# Shaping a minibinder for an LPD29 domain-containing protein

The starting design is a 69-residue minibinder that rests two helices and their connecting loop against an LPD29 domain-containing protein from Pokkaliibacter. All structures and binding effects described here come from computation, not from measurement.

Target sequence, possibly one domain of the protein: MNSLSPSTLSLMQNFHAEVRRLRDAAAYRHLHRSGSSDLYSSKLAAKNIRATLKHTFPAETFSVRMNGFIAITIRWESELSSNEVEACIAPFQMRAEQGNKSTPWQSVFGWVKTIALHREGCE

Starting binder: MRDERLERLFRRFERRFERRFERLRRRYPDEAELFDDDFYRSLYRSAFSDLIDAFLDGDEEAIEELLDQ

This is the structural model for those sequences.
Amino acid sequence: MNSLSPSTLSLMQNFHAEVRRLRDAAAYRHLHRSGSSDLYSSKLAAKNIRATLKHTFPAETFSVRMNGFIAITIRWESELSSNEVEACIAPFQMRAEQGNKSTPWQSVFGWVKTIALHREGCE
Amino acid sequence: MRDERLERLFRRFERRFERRFERLRRRYPDEAELFDDDFYRSLYRSAFSDLIDAFLDGDEEAIEELLDQ
């Protein structure tokens, strides 16, 4: 049988080490870890986006809705800027440049292709 | 509805991807423990993102190529 190249093996081992670190990280106790049923990343991402927003902005109220399998819409009415909200949920959004760096995070906590931010009532 | 079509493509894609992943795992039995659910999800995420992009662009040729891999 074949063996993985040394470089491929190293990449896989580094991936697994980071997944282990993230799954055990106390800083993310408020987040749900992926299981075998979480192949469709948008559901897990939605749960964890809600948890992240509650953890980061506990006095605020957010609506987090899935729009099919590829999009999540976040709505809120407070003075929080879209930049503040985006910064805290950015790790869940797929981006070409972030994909490789975020792959262990998103494997553990979920991902979504598109996030729409709508600040209501003020603008 | 666009969601229904995407779900049909999704089911086709997942069945084919799962077969490809299992073939890859069987090719490297000494490292089979590295081909776990976490690694499966990371590869699936990357490949599925390409399928979503093709779907949103209306690129039917790209969709069929991705399903045939």

The binder's second helix makes most of the contacts, running from target Phe15 and Arg23 to Trp111 and Lys113. The loop lies against the target's N-terminal region, and the first helix touches target Tyr40 and Phe69. Each round mutates the working design, the best binder so far.

## Round 1: arginine 41 to glutamate

What does reversing this charge in the second helix do? Predicted binding is greatly reduced, and the starting design stays. Although close to the positive target Arg23, the arginine hydrogen-bonds to target Ser34 and the backbones of Gly35 and Ser107. Glutamate cannot donate those bonds, and the binder adopts a different pose in which it pairs with target Lys101.

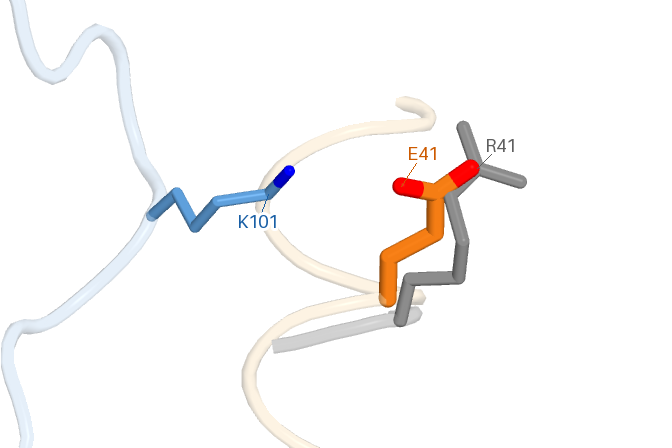
Arginine 41 to glutamate near target Lys101, with the old binder overlaid on the new pose (old side chain gray, new orange, target residues blue). Only one of the repeated predictions is pictured each time, with dashes for its possible hydrogen bonds; some don't hold up in repeat predictions, and the text doesn't count them.

## Round 2: glutamate 7 to methionine

How does methionine fare in the first helix? It brings a predicted loss and is dropped. Both side chains lie against target Phe69, so the contacts do not explain the difference.

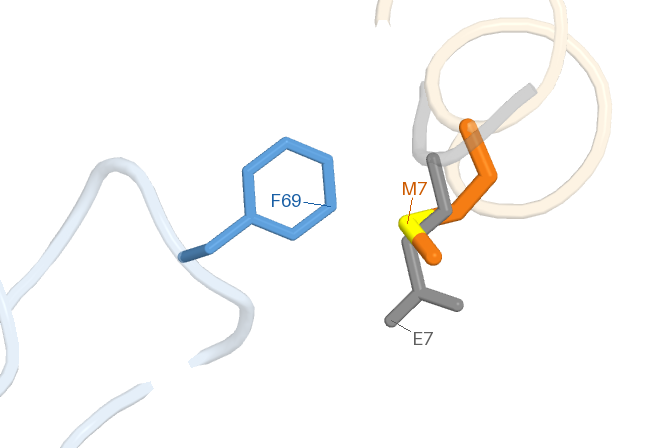
Glutamate 7 to methionine beside target Phe69.

## Round 3: isoleucine 52 to valine

Does one carbon matter late in the second helix? Predicted binding is reduced, so isoleucine stays. It reaches target Ile70 and Lys113, whereas the shorter valine reaches only Ile70. Thinner packing may be the cause, though binder Arg45 also rearranges its contacts.

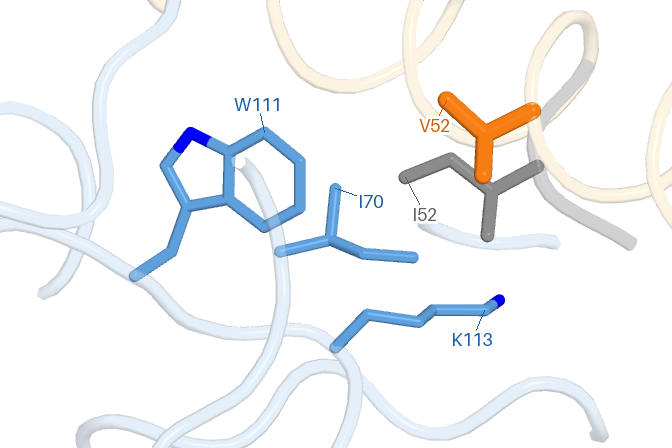
Isoleucine 52 to valine with target Ile70, Trp111 and Lys113.

## Round 4: arginine 45 to glutamine

What happens with a neutral amide midway along the second helix? The predicted gain is large, and glutamine joins the working design. Arginine lies against target Met94, Gln106 and Trp111, hydrogen-bonding to Gln106. Glutamine keeps the Trp111 contact and bonds to target Ser102 and the Gln106 backbone.

Binder Ser46 and Ser49 also gain hydrogen bonds to the target loop around Asn100. The shorter, uncharged side chain may let this loop settle against the helix.

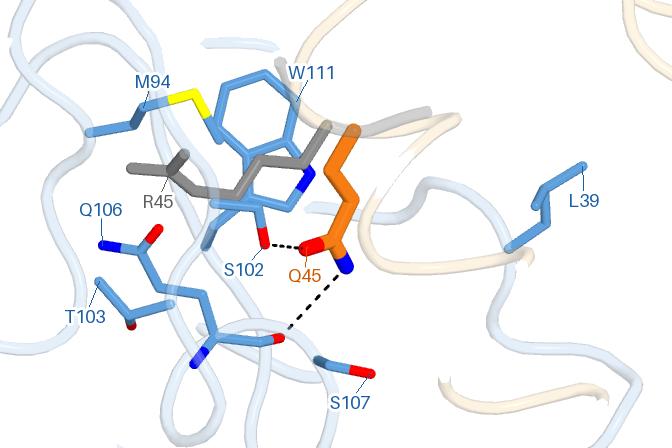
Arginine 45 to glutamine with target Met94, Ser102, Gln106 and Trp111.

## Round 5: serine 46 to threonine and phenylalanine 48 to leucine

How do these second-helix mutations act together? Predicted binding is improved, and both are carried forward. Threonine keeps serine's hydrogen bond to the target Ser102 backbone, gives up the one to Asn100, and touches Lys101. Leucine preserves phenylalanine's hydrophobic contact with target Tyr40 and Trp111. Nearby, binder Ser49 trades target Asn100 for Met94 and a further bond to Lys113. Neither mutation can be credited separately.

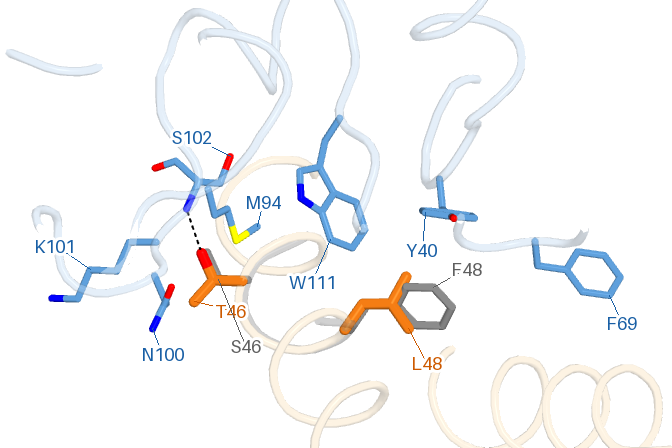
Serine 46 to threonine and phenylalanine 48 to leucine with target Tyr40, Lys101, Ser102 and Trp111.

## Round 6: glutamate 7 to glutamine

Can an amide stand in for this first-helix acid? A large predicted loss follows, and glutamate remains. The pose changes, and glutamine has no stable partner where glutamate touched target Phe69. Since methionine also removes the charge and also loses ground, the charge may matter, although no salt bridge shows why.

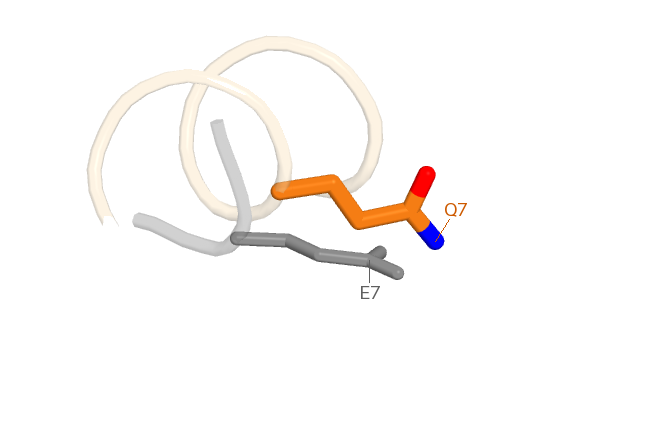
Glutamate 7 to glutamine, with the old binder overlaid on the new pose.

## Round 7: tyrosine 28 to proline and aspartate 38 to glycine

What comes of altering the loop and second helix together? Predicted binding is sharply reduced, and both mutations are discarded. Tyrosine covers target Asn2, Ser3 and Leu4, while aspartate forms a salt bridge with target Arg23. The variant cannot be placed reliably. Lost contacts or the unusual backbone preferences of proline and glycine could be responsible.

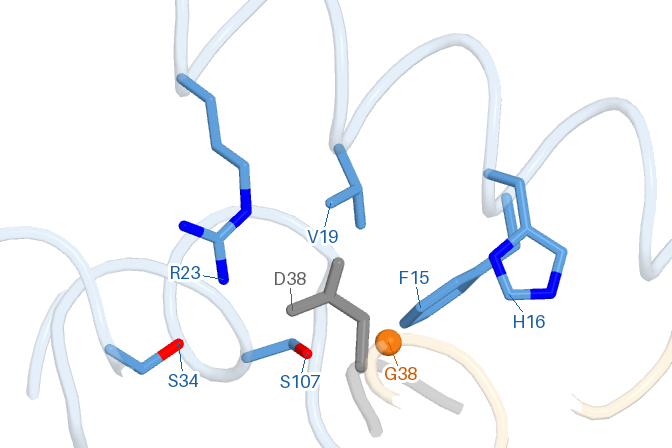
Aspartate 38 to glycine with target Val19, Arg23 and Ser107.

## Round 8: serine 42 to phenylalanine and serine 49 to asparagine

How does the second helix take two larger side chains? Predicted binding is essentially unchanged, and the working design keeps its serines. Phenylalanine retains the contact with target Phe15 and adds Ser102 and Thr103. Asparagine, like serine, touches target Met94 and Trp111 and hydrogen-bonds to Lys113. Added contact need not mean added benefit.

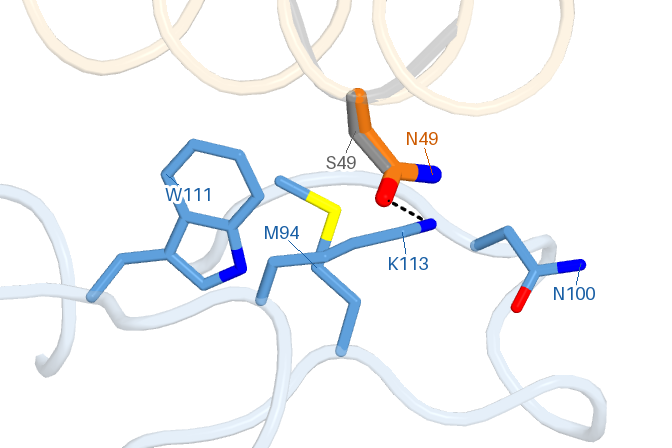
Serine 49 to asparagine with target Met94, Trp111 and Lys113.

## Round 9: aspartate 3 to glutamate and glutamate 7 to glutamine

What if two first-helix acids change at once? The result is a large predicted loss, and neither mutation is kept. Both positions let go of target Phe69, and binder Arg41 and Ser49 lose hydrogen bonds farther away. Glutamine 7 is the likelier cause, given its effect alone.

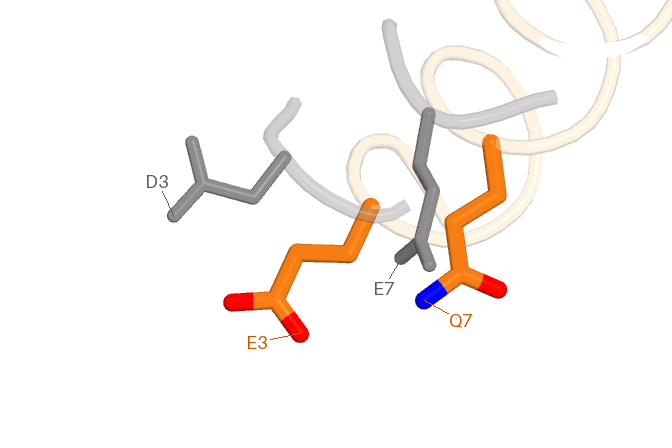
Aspartate 3 to glutamate and glutamate 7 to glutamine, with the old binder overlaid on the new pose.

## Round 10: aspartate 3 to glutamate

What does the longer acid do by itself? It leaves predicted binding about the same and is not adopted. Either acid rests against target Phe69, which supports attributing the previous loss to glutamine 7.

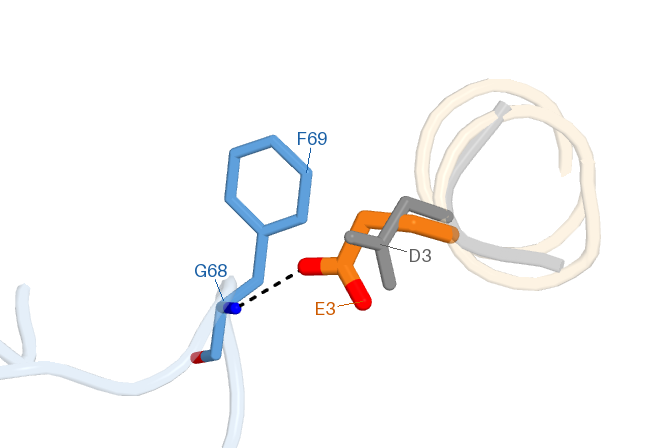
Aspartate 3 to glutamate beside target Gly68 and Phe69.

## Round 11: leucine 34 to glutamate and serine 49 to lysine

How do new charges in the loop and second helix fare? Predicted binding is greatly reduced, so the working design stands. No dependable pose emerges. Leucine normally lies against target Met12 and His16, where glutamate would offer less hydrophobic surface. Serine hydrogen-bonds to target Lys113, which could repel a lysine. Either mismatch might account for the loss.

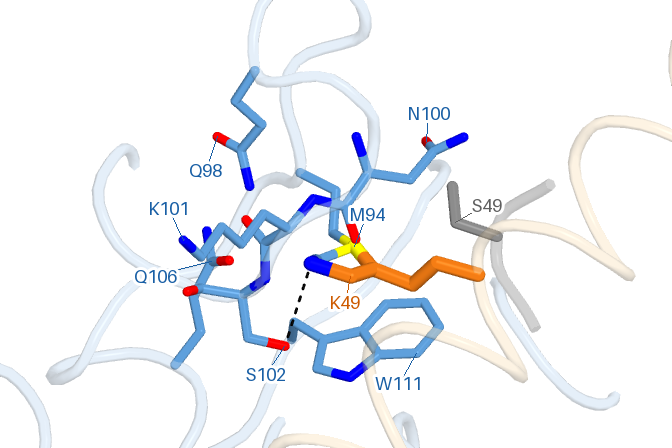
Serine 49 to lysine with target Met94, Asn100 and Trp111.

## Round 12: aspartate 38 to threonine

Does threonine suit the start of the second helix? It gives a large predicted loss, and aspartate is retained. Threonine touches target Phe15, His16 and Val19, but the salt bridge to Arg23 and the backbone hydrogen bond to Ser107 disappear. Binder Arg41 also loses its bond to target Ser34. The new packing apparently cannot replace this polar network.

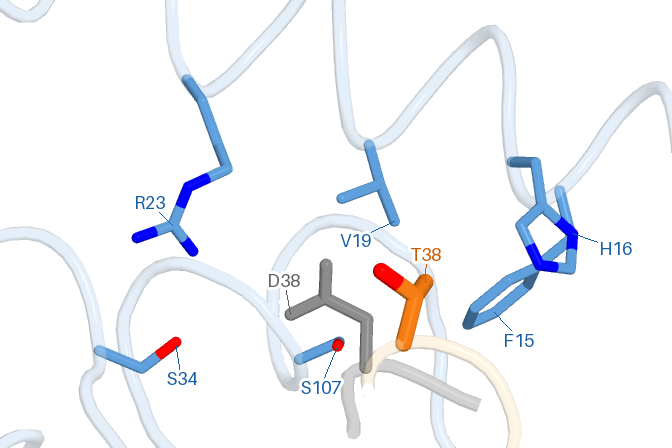
Aspartate 38 to threonine with target Phe15, His16, Val19 and Arg23.

## Round 13: tyrosine 28 to histidine and aspartate 53 to asparagine

What do a smaller ring in the loop and an amide in the second helix bring? Predicted binding is reduced, and the pair is set aside. Histidine keeps tyrosine's contacts with target Asn2 and Leu4 and bonds to the Asn2 backbone, but misses Ser3, while binder Arg27 releases Asn2. Asparagine turns the salt bridge with target Lys113 into a hydrogen bond. Either site may contribute.

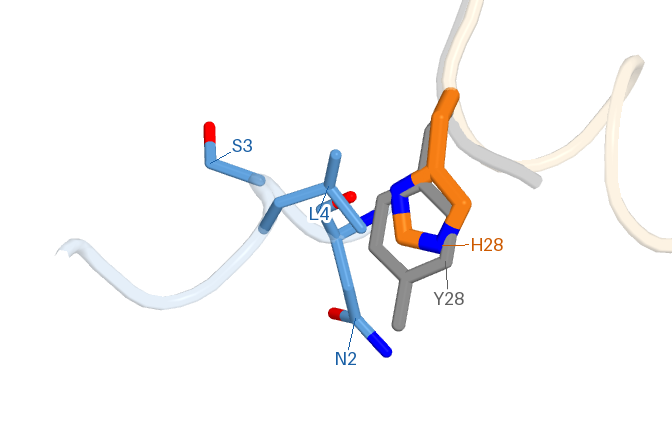
Tyrosine 28 to histidine with target Asn2, Ser3 and Leu4.

## Round 14: phenylalanine 39 to alanine

What happens when this second-helix ring becomes a methyl group? The predicted loss is large, so phenylalanine stays. Its ring sits against target Met12 and Phe15, whereas alanine only grazes His16. Binder Asp38 and Arg41 lose hydrogen bonds too, suggesting that the ring both covers a hydrophobic patch and steadies its neighbors.

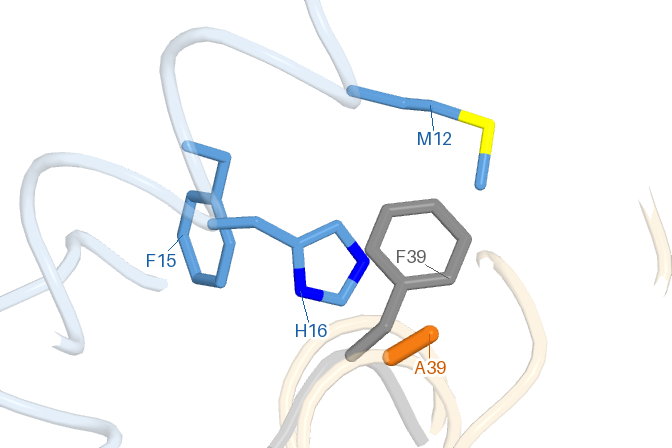
Phenylalanine 39 to alanine with target Met12, Phe15 and His16.

## Round 15: glutamate 31 to methionine and tyrosine 44 to glutamate

What if the loop gives up an acid and the second helix acquires one? Predicted binding is strongly reduced, and neither mutation goes forward. Methionine touches target Leu4 just as glutamate does. Tyrosine 44 lies against target Leu39 and Tyr40, but its replacement merely brushes Leu39. That lost packing is the more plausible cause, though it is not tested alone.

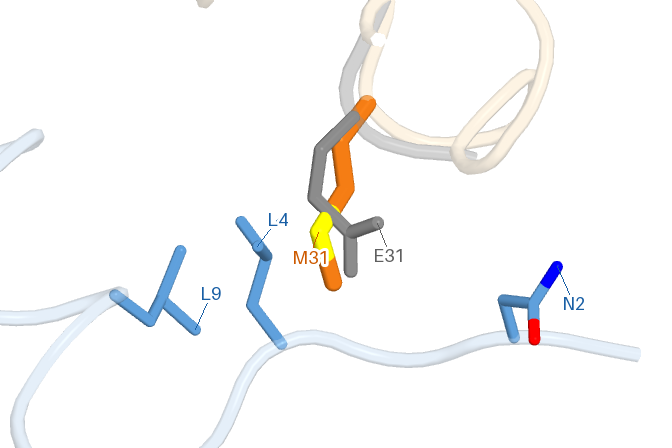
Glutamate 31 to methionine with target Asn2, Leu4 and Leu9.

## Round 16: serine 42 to glutamate

How does an acid fare at this second-helix position? It causes a large predicted loss and is rejected. Serine sits against target Phe15, and with glutamate the binder has no convincing placement. Because phenylalanine is tolerated here in round 8, burying a charge seems a likelier problem than size.

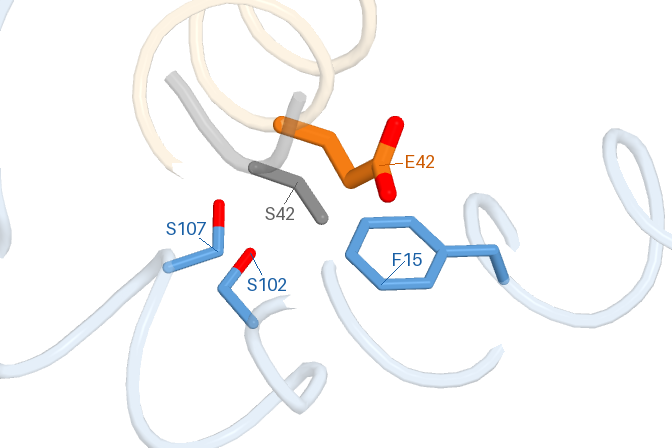
Serine 42 to glutamate with target Phe15, Ser102 and Ser107.

## Round 17: arginine 41 to threonine

What does a short, neutral side chain do here in the second helix? Predicted binding is much reduced, and arginine remains. Threonine avoids the like charge of target Arg23 and touches Leu39 and Ser107, but loses the hydrogen bonds to target Ser34 and the target backbone at Gly35, Asp38 and Ser107. As with glutamate, arginine's reach and donor groups appear to be missed.

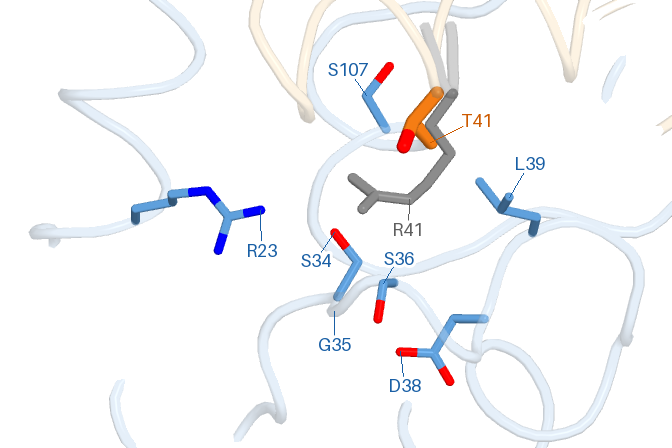
Arginine 41 to threonine with target Arg23, Ser34, Gly35, Leu39 and Ser107.

## Round 18: serine 49 to threonine

What difference does an extra methyl group make at this second-helix site? It produces a large predicted loss, and serine is kept. Serine fits against target Met94 and Trp111 while hydrogen-bonding to Lys113. The variant's pose is too uncertain to interpret. Since asparagine is tolerated in round 8, branching next to the backbone may be the difficulty.

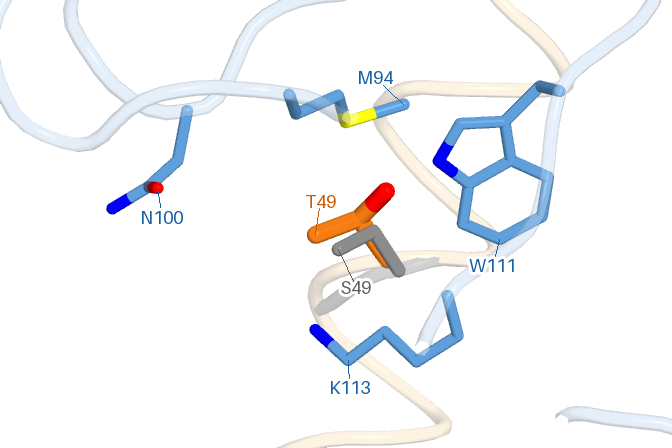
Serine 49 to threonine, overlaid on the earlier design's pose, with target Met94, Trp111 and Lys113.

## The resulting design and what the target favors

The best design overall comes from round 5, combining arginine 45 to glutamine, serine 46 to threonine and phenylalanine 48 to leucine. Its predicted binding is greatly improved over the start, and its interface is modelled with confidence.

Final binder: MRDERLERLFRRFERRFERRFERLRRRYPDEAELFDDDFYRSLYQTALSDLIDAFLDGDEEAIEELLDQ

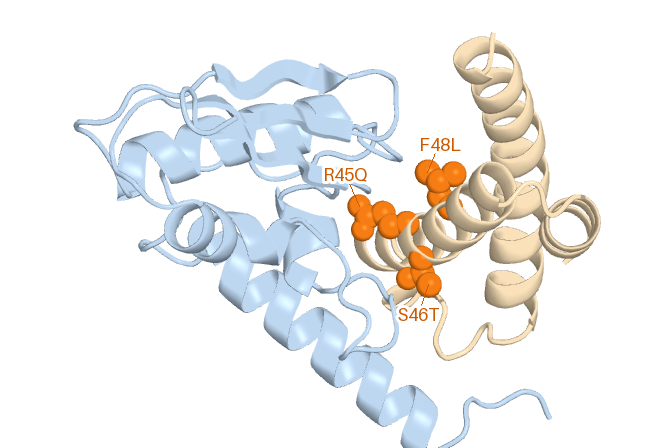
The final complex, with the target pale blue, the binder pale orange and side chains that differ from the start as orange spheres.

The predictions favor a second helix that combines hydrophobic packing with specific polar bonds. Binder Phe39 supplies a large nonpolar surface for target Met12 and Phe15, and binder Ile52 reaches target Ile70 and Lys113. Binder position 38 favors an acid facing target Arg23, and position 41 a long hydrogen-bond donor for the target loop around Ser34. Neutral glutamine at binder position 45, near target Ser102 and Gln106, gives the clearest predicted gain, while binder Thr46 and Leu48 help as a pair.

Elsewhere on the binder, the predictions favor glutamate at 7 and a small polar residue at 49. Tyr28, Leu34, Tyr44 and Asp53 look worth keeping, though that evidence comes only from paired mutations. The predictions argue against acids at 41 or 42, neutral replacements at 7 or 38, trimming the side chains at 39, 41 or 52, and threonine's branching at 49.